Side-chain preferences of an antibody Fv against a DUF4140 domain-containing protein

An arginine projecting from a helix lay at the heart of the site on the target, a DUF4140 domain-containing protein from Actinomycetes. In the starting Fv it was contacted by both antibody chains, and further arginines, glutamates and alanines surrounded it. All complex structures described here were predicted, and every effect on binding was computed from those models rather than measured.

Target sequence: MNARRHRPALGIVELAVDPSDVDRETYPVRMRLTRPLTPYEVDGLAVSEPGLRSEGDAIVLPHARLDDVAREVDQWTARLERVQARAHELEGETWMADERRLAEQGRHGSHLRSQQVDDRGLH

Starting design: VH: QVQLQESGPGLVKPSETLSLTCTVSGFSLSFYFWHWVRQAPGKGLEWLGVIFSSGKTYYNTPFTSRLTISVDTSKNQFSLKLSSVTAADTAVYYCAREYETGIVHWGQGTLVTVSS VL: EIVLTQSPDFQSVTPKEKVTITCRASQSVSINLHWYQQKPDQSPKLLIKHASTLVSGIPSRFSGSGSGTDFTLTINSLEAEDAATYYCQQESHNPNTFGQGTKLEIK

In silico complex, binder last:
Amino acid sequence: MNARRHRPALGIVELAVDPSDVDRETYPVRMRLTRPLTPYEVDGLAVSEPGLRSEGDAIVLPHARLDDVAREVDQWTARLERVQARAHELEGETWMADERRLAEQGRHGSHLRSQQVDDRGLH
Amino acid sequence: QVQLQESGPGLVKPSETLSLTCTVSGFSLSFYFWHWVRQAPGKGLEWLGVIFSSGKTYYNTPFTSRLTISVDTSKNQFSLKLSSVTAADTAVYYCAREYETGIVHWGQGTLVTVSS
Amino acid sequence: EIVLTQSPDFQSVTPKEKVTITCRASQSVSINLHWYQQKPDQSPKLLIKHASTLVSGIPSRFSGSGSGTDFTLTINSLEAEDAATYYCQQESHNPNTFGQGTKLEIK
Repeated sequence: MNARRHRPALGIVELAVDPSDVDRETYPVRMRLTRPLTPYEVDGLAVSEPGLRSEGDAIVLPHARLDDVAREVDQWTARLERVQARAHELEGETWMADERRLAEQGRHGSHLRSQQVDDRGLH
Repeated sequence: QVQLQESGPGLVKPSETLSLTCTVSGFSLSFYFWHWVRQAPGKGLEWLGVIFSSGKTYYNTPFTSRLTISVDTSKNQFSLKLSSVTAADTAVYYCAREYETGIVHWGQGTLVTVSS
Repeated sequence: EIVLTQSPDFQSVTPKEKVTITCRASQSVSINLHWYQQKPDQSPKLLIKHASTLVSGIPSRFSGSGSGTDFTLTINSLEAEDAATYYCQQESHNPNTFGQGTKLEIK
């Protein structure tokens, strides 16, 4: 079992819109997050919510209304927490598979190790 | 492979607490999402709740005051407690595992009857 | 809470026919809609995830389509073993919810 720490919970700290858009029927609504998304979280969100965009510490609903999103903030928070939980599990599985491969390859050569450590953003 | 087995009393008296345990073999509870789902006789499936490997829980709205889902990692078991039961809680109870998305592995189910 | 309404509730079918089951959500669930099969006295079995992705090991005669509020499960050339109750489930909103079920019987 990988002993990785859980990251701080994803949440929504701010909703933002361009004031010039608010007279439209729908417009982009930006949800600023408690922290940036990890690559696993970006991928998981794209699978479950293909109509939105992620931008580091924000996600954008391109065709929404501010009052609708505000009413649904708790549901969005729950969706983000689910994405985080799934991403955490996939990242842990990938780490454990890489650990097994490195152990099997350790008798072979050391130069392969540096290619497998760097992208997981662990603690 | 993965096997989930529900266990607990098949008969519970009204107003008491229904308590079930799911014993998991072949997989660690330290991964993935662990659900309870029930089905009243002749009726459809009803989602009760989920516990994540992190310990985070979500419960179906009617059950938030009565339902507790918990994990015992040392025994590789997760549990359901439903308090203040009535005849409406008579059902087959399934424990289940969600891998990636969608509930893939299901226990065989255990019938719990609420009756005097 | 999201109500999922399936149609029909019940259908008596002949082998080799094409069968279509629908699931309508009371609000958009995007593609977060899954289909399950439950045979008599058995646990449910996941068939389709994310509206249209066939689960590994499920026969290719099963397919799913839809997004948003309207979803369809299709069985091309029904086999006798497909007699079961079918459920849709959404995971877009808490609480997660199931449809009421569609029972298929062999004629």

Residues were numbered sequentially along each chain, making the central arginine target R82. Each round compared a variant with the reference, the best design up to that point.

In round 1, heavy-chain Y32G outperformed the starting design in silico by a wide margin and became the reference. The tyrosine had rested against target E93 and hydrogen-bonded to it, whereas glycine kept only the backbone hydrogen bond to target E89. Nearby, heavy-chain F33 traded contact with target R86 for R82, and heavy-chain F52 traded target A85 for E81. Removing the ring may have let the loop settle more comfortably against the helix.

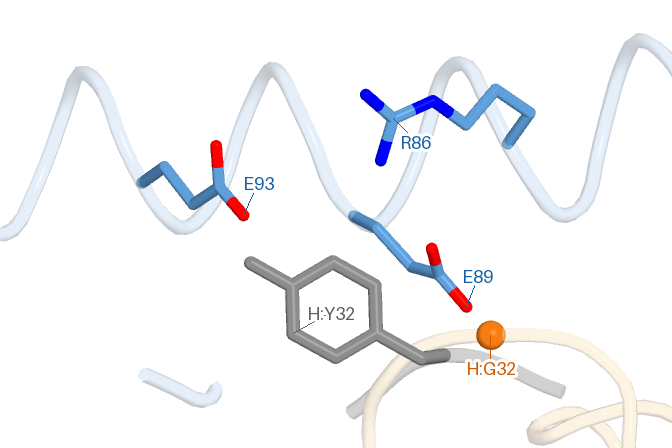
Heavy-chain Y32G is shown with the old side chain in gray, the new residue in orange, and target R86, E89 and E93 in blue. Dashes in these pictures mark polar contacts in a single prediction; the text goes by what most predictions agree on, which may be fewer bonds.

Round 2 introduced heavy-chain G26K+H105A, which underperformed in silico. Heavy-chain G26 had only grazed target L122, and K26, H105 and A105 had no lasting target partner. The neighbouring heavy-chain F27 lost its contact with target L122, but the contacts offered no clear explanation.

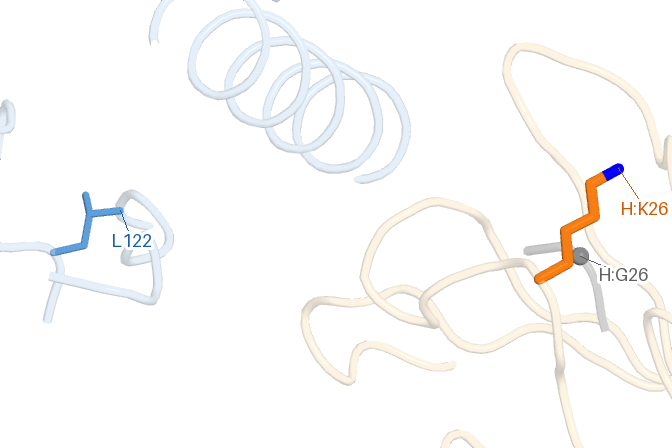
Heavy-chain G26K is shown with target L122.

Light-chain N96F, in round 3, was level with the reference in silico and was not kept. The asparagine had made no stable contact, and the phenylalanine merely brushed target R82 in a shifted pose, perhaps too lightly to matter.

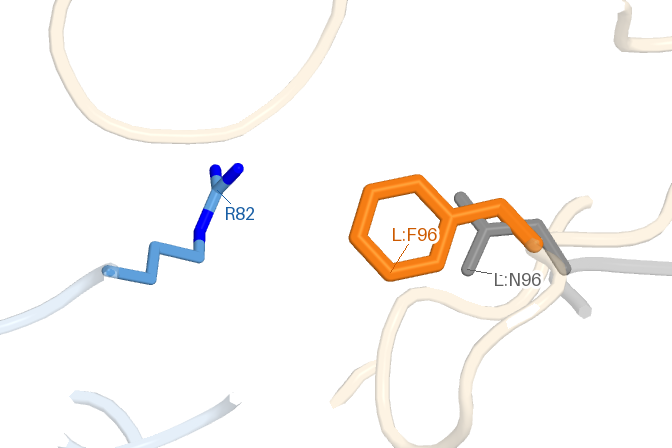
Light-chain N96F is shown with target R82.

Round 4, heavy-chain Y99T + light-chain E91R, performed much like the reference in silico and was set aside. Threonine lost the tyrosine's hydrogen bonds to target R86 and E93. The new arginine replaced a salt bridge to target R82 with a close approach of like charges, although it also added packing and a backbone hydrogen bond there. The pose moved, and a new salt bridge from heavy-chain E100 to target R86 may have helped offset the losses.

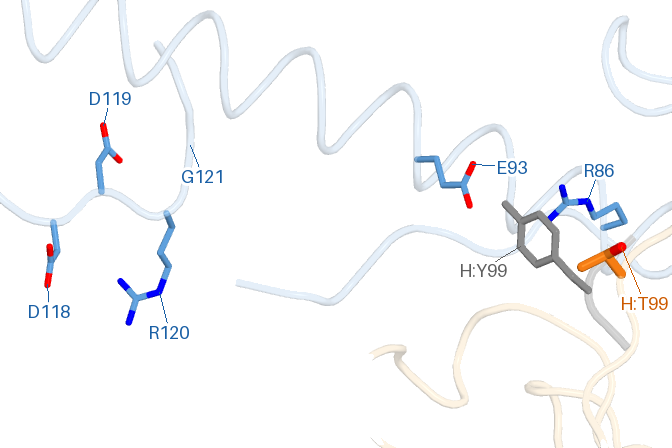
Heavy-chain Y99T is shown with target R86, E93 and D118 to G121.

With heavy-chain E100R+T101A, the round 5 variant outperformed the reference in silico and replaced it. The glutamate had offered a backbone hydrogen bond to target R82. In an altered pose, the arginine made one to target R86, lay against L90 and formed a salt bridge with E93. Heavy-chain position 101 remained a glancing contact. A long cationic side chain plausibly suited this combination of leucine and glutamate, although neither swap was tested alone.

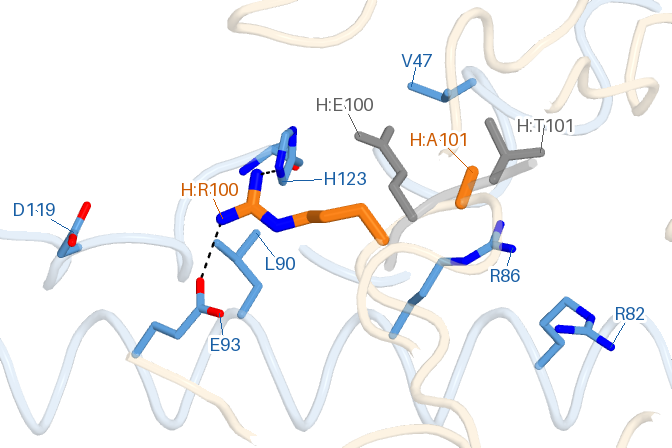
Heavy-chain E100R+T101A is shown with target residues including R82, R86, L90 and E93.

Round 6 paired heavy-chain S30D + light-chain N32H and underperformed in silico. Where serine had made only light contact, aspartate gained a hydrogen bond to target N2 and a backbone hydrogen bond to H88. The histidine kept the asparagine's bond to the target S48 backbone and added one to E49. These added contacts did not explain the decline, though polar groups generally pay a price for leaving water.

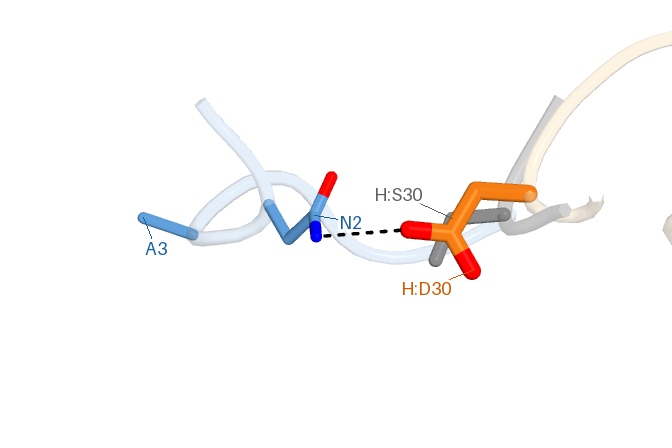
Heavy-chain S30D is shown with target N2 and A3.

Heavy-chain F31N + light-chain N94V underperformed in silico in round 7. The phenylalanine had spread across target A3, H88, E89 and G92, while the smaller asparagine scarcely reached E89. Heavy-chain R97 also lost its salt bridge to target E89. The valine preserved a backbone hydrogen bond to target Q75 and added contact with A78, so the lost aromatic surface seemed the likelier cause.

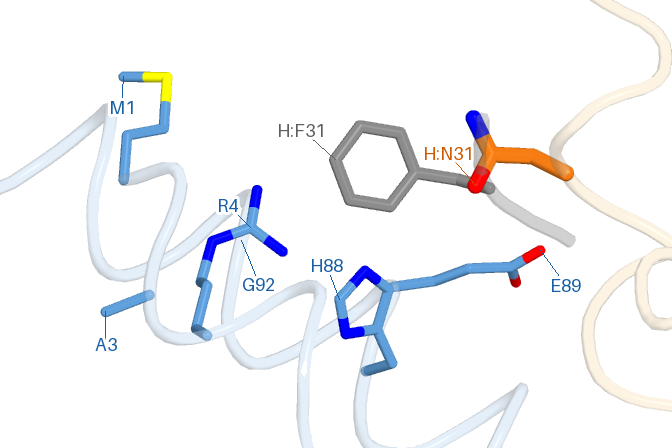
Heavy-chain F31N is shown with target residues including A3, H88, E89 and G92.

In round 8, heavy-chain F33Q + light-chain N94T underperformed the reference in silico. The ring had sat against target R82, A85 and R86. Glutamine retained only A85 of these, while adding a hydrogen bond to target E89, and heavy-chain E98 lost its salt bridge to target R82. Threonine kept the backbone bond to target Q75. Reduced nonpolar packing was a plausible cause, but its effect could not be separated from that of the light-chain swap.

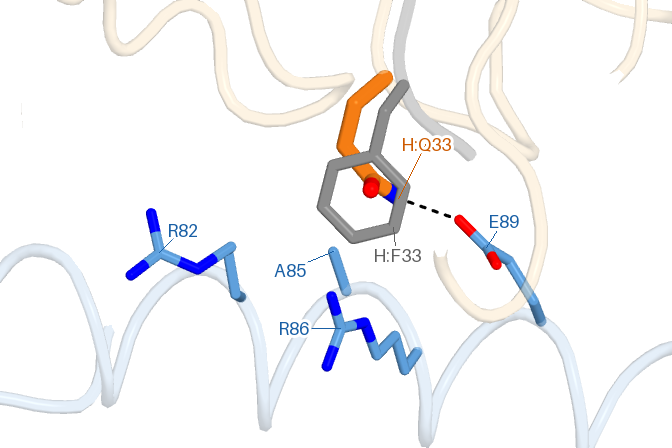
Heavy-chain F33Q is shown with target R82, A85, R86 and E89.

Round 9 brought heavy-chain S28K + light-chain N94S, which roughly tied in silico and left the reference in place. The lysine skimmed target D119 from a previously unengaged position. At light-chain position 94, serine held the bond to target Q75 just as asparagine, valine and threonine had, as expected of a backbone interaction.

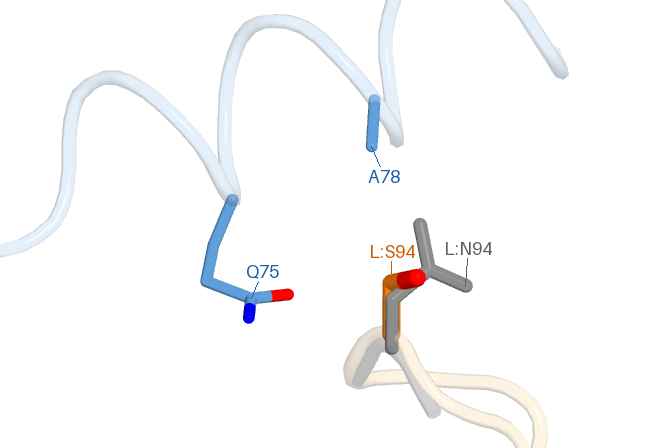
Light-chain N94S is shown with target Q75 and A78.

Light-chain E91H+N96F, tested in round 10, outperformed the reference in silico and was carried forward. The glutamate's salt bridges to target R82 and R86 gave way to a faint histidine contact with S48, while the phenylalanine leaned on target R82, which asparagine had only grazed. As the pose shifted, light-chain Q27 reached target E72 and light-chain H50 met target P50. Aromatic rings pair well with arginine, but N96F alone had been neutral in round 3. The gain therefore probably depended on E91H or on the changed heavy-chain background.

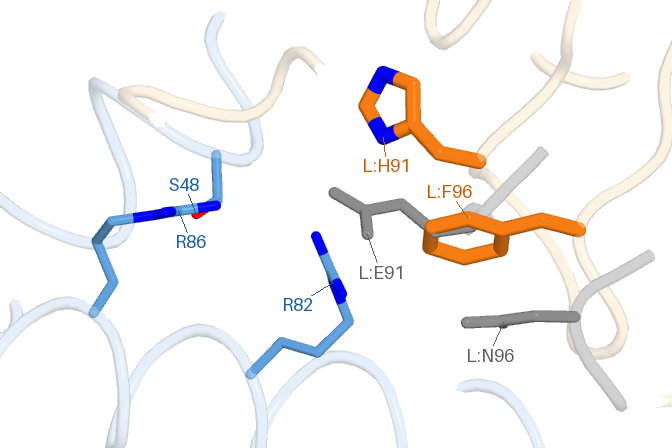
Light-chain E91H+N96F is shown with target S48, R82 and R86.

Round 11 combined heavy-chain Y99G + light-chain S92N and underperformed heavily in silico. The tyrosine had by now lain against target D119 and bonded to its backbone, whereas glycine made only a backbone hydrogen bond to target R86. The serine's hydrogen bond to target R79 was replaced by a backbone one, and light-chain bonds to target E72 and E49 disappeared. Because Y99T had been tolerated in an earlier pairing, loss of the ring was not necessarily the cause; a looser loop or the light-chain swap could also have contributed.

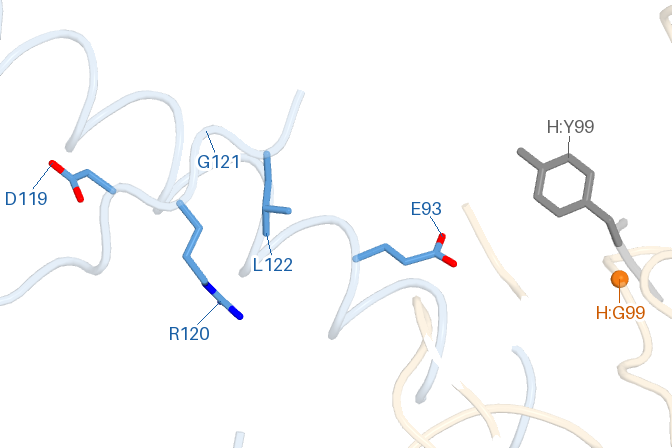
Heavy-chain Y99G is shown with target E93 and D119 to L122.

The round 12 variant, heavy-chain A101S + light-chain H93G, underperformed in silico. Serine sat more firmly against target V47 than alanine had. Glycine, however, gave up the histidine's hydrogen bond to target E72 and its packing against E72 and Q75, a loss that probably outweighed the added contact.

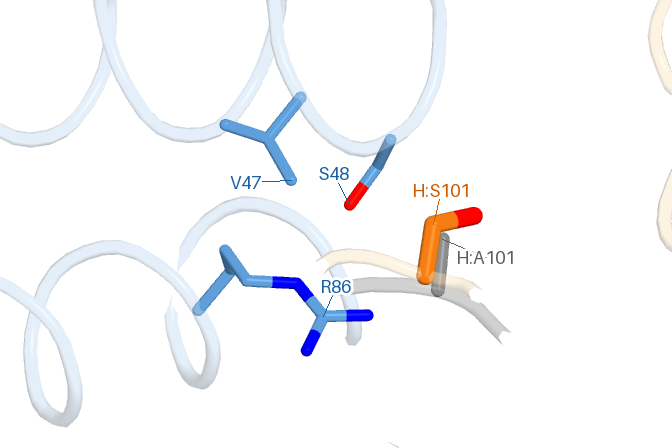
Heavy-chain A101S is shown with target V47, S48 and R86.

Heavy-chain F33L made little difference in silico in round 13 and was not adopted. Leucine kept contact with target A85 but not R82 or R86, and a change of pose brought heavy-chain F27 onto target E89. Together with round 8, this suggested that nonpolar character mattered more here than the ring itself.

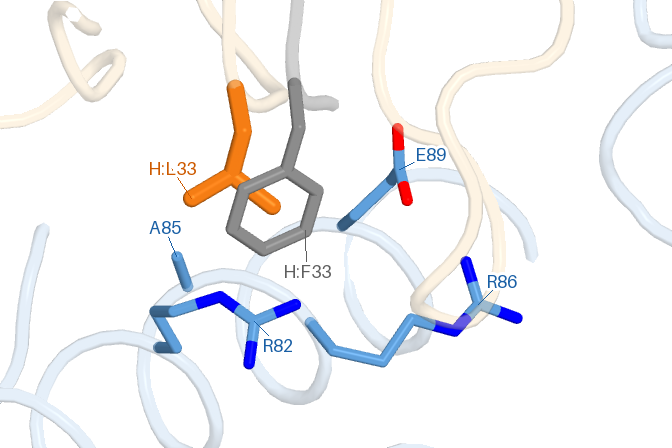
Heavy-chain F33L is shown with target R82, A85, R86 and E89.

In round 14, heavy-chain R97K was on a par with the reference in silico, and arginine was retained. Lysine preserved the salt bridge to target E89, suggesting that either positive side chain could serve.

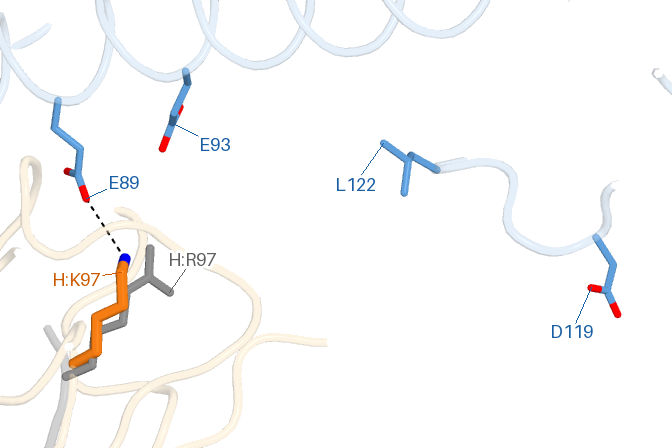
Heavy-chain R97K is shown with target E89, E93, D119 and L122.

The best design overall was the round 10 variant, carrying heavy-chain Y32G+E100R+T101A and light-chain E91H+N96F. It far outperformed the start in silico, and its interface was predicted with confidence.

Final design: VH: QVQLQESGPGLVKPSETLSLTCTVSGFSLSFGFWHWVRQAPGKGLEWLGVIFSSGKTYYNTPFTSRLTISVDTSKNQFSLKLSSVTAADTAVYYCAREYRAGIVHWGQGTLVTVSS VL: EIVLTQSPDFQSVTPKEKVTITCRASQSVSINLHWYQQKPDQSPKLLIKHASTLVSGIPSRFSGSGSGTDFTLTINSLEAEDAATYYCQQHSHNPFTFGQGTKLEIK

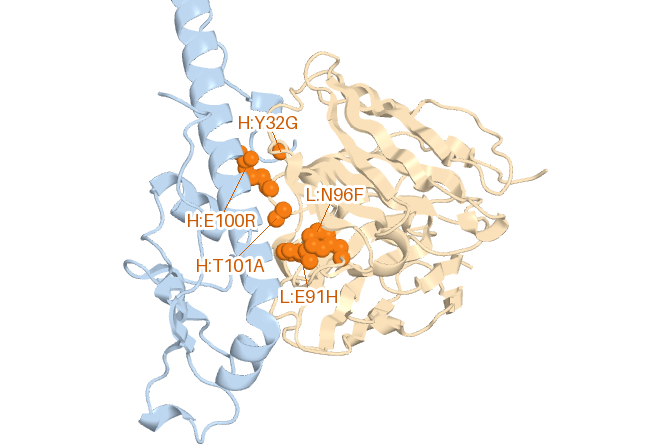
The whole final complex is shown with the target in pale blue, the binder in pale orange, and side chains that differ from the start as orange spheres.

Overall, the predictions favored nonpolar cover over the target helix from A78 to M96. This came from heavy-chain F31, F33, F52 and Y58 and from light-chain F96, in company with H91, with leucine acceptable at heavy-chain position 33. Complementary charges surrounded these rings: heavy-chain K56 faced target E81, E98 faced target R82 and R86, arginine or lysine at 97 faced target E89, and R100 faced target E93. Heavy-chain Y99 reached target D119, while light-chain Q27, S92, H93 and the backbone at 94 supplied hydrogen bonds along target E72, Q75 and R79. Light-chain I31, N32 and H50 held target S48 to G51.

The clearest single predicted preference was for glycine over tyrosine at heavy-chain position 32. With the caution owed to paired swaps, the models argued against polar amides at heavy-chain 31 and 33, against glycine at light-chain 93, and most strongly against glycine at heavy-chain 99 combined with asparagine at light-chain 92. Extra hydrogen bonds at the rim did not by themselves bring better predicted binding.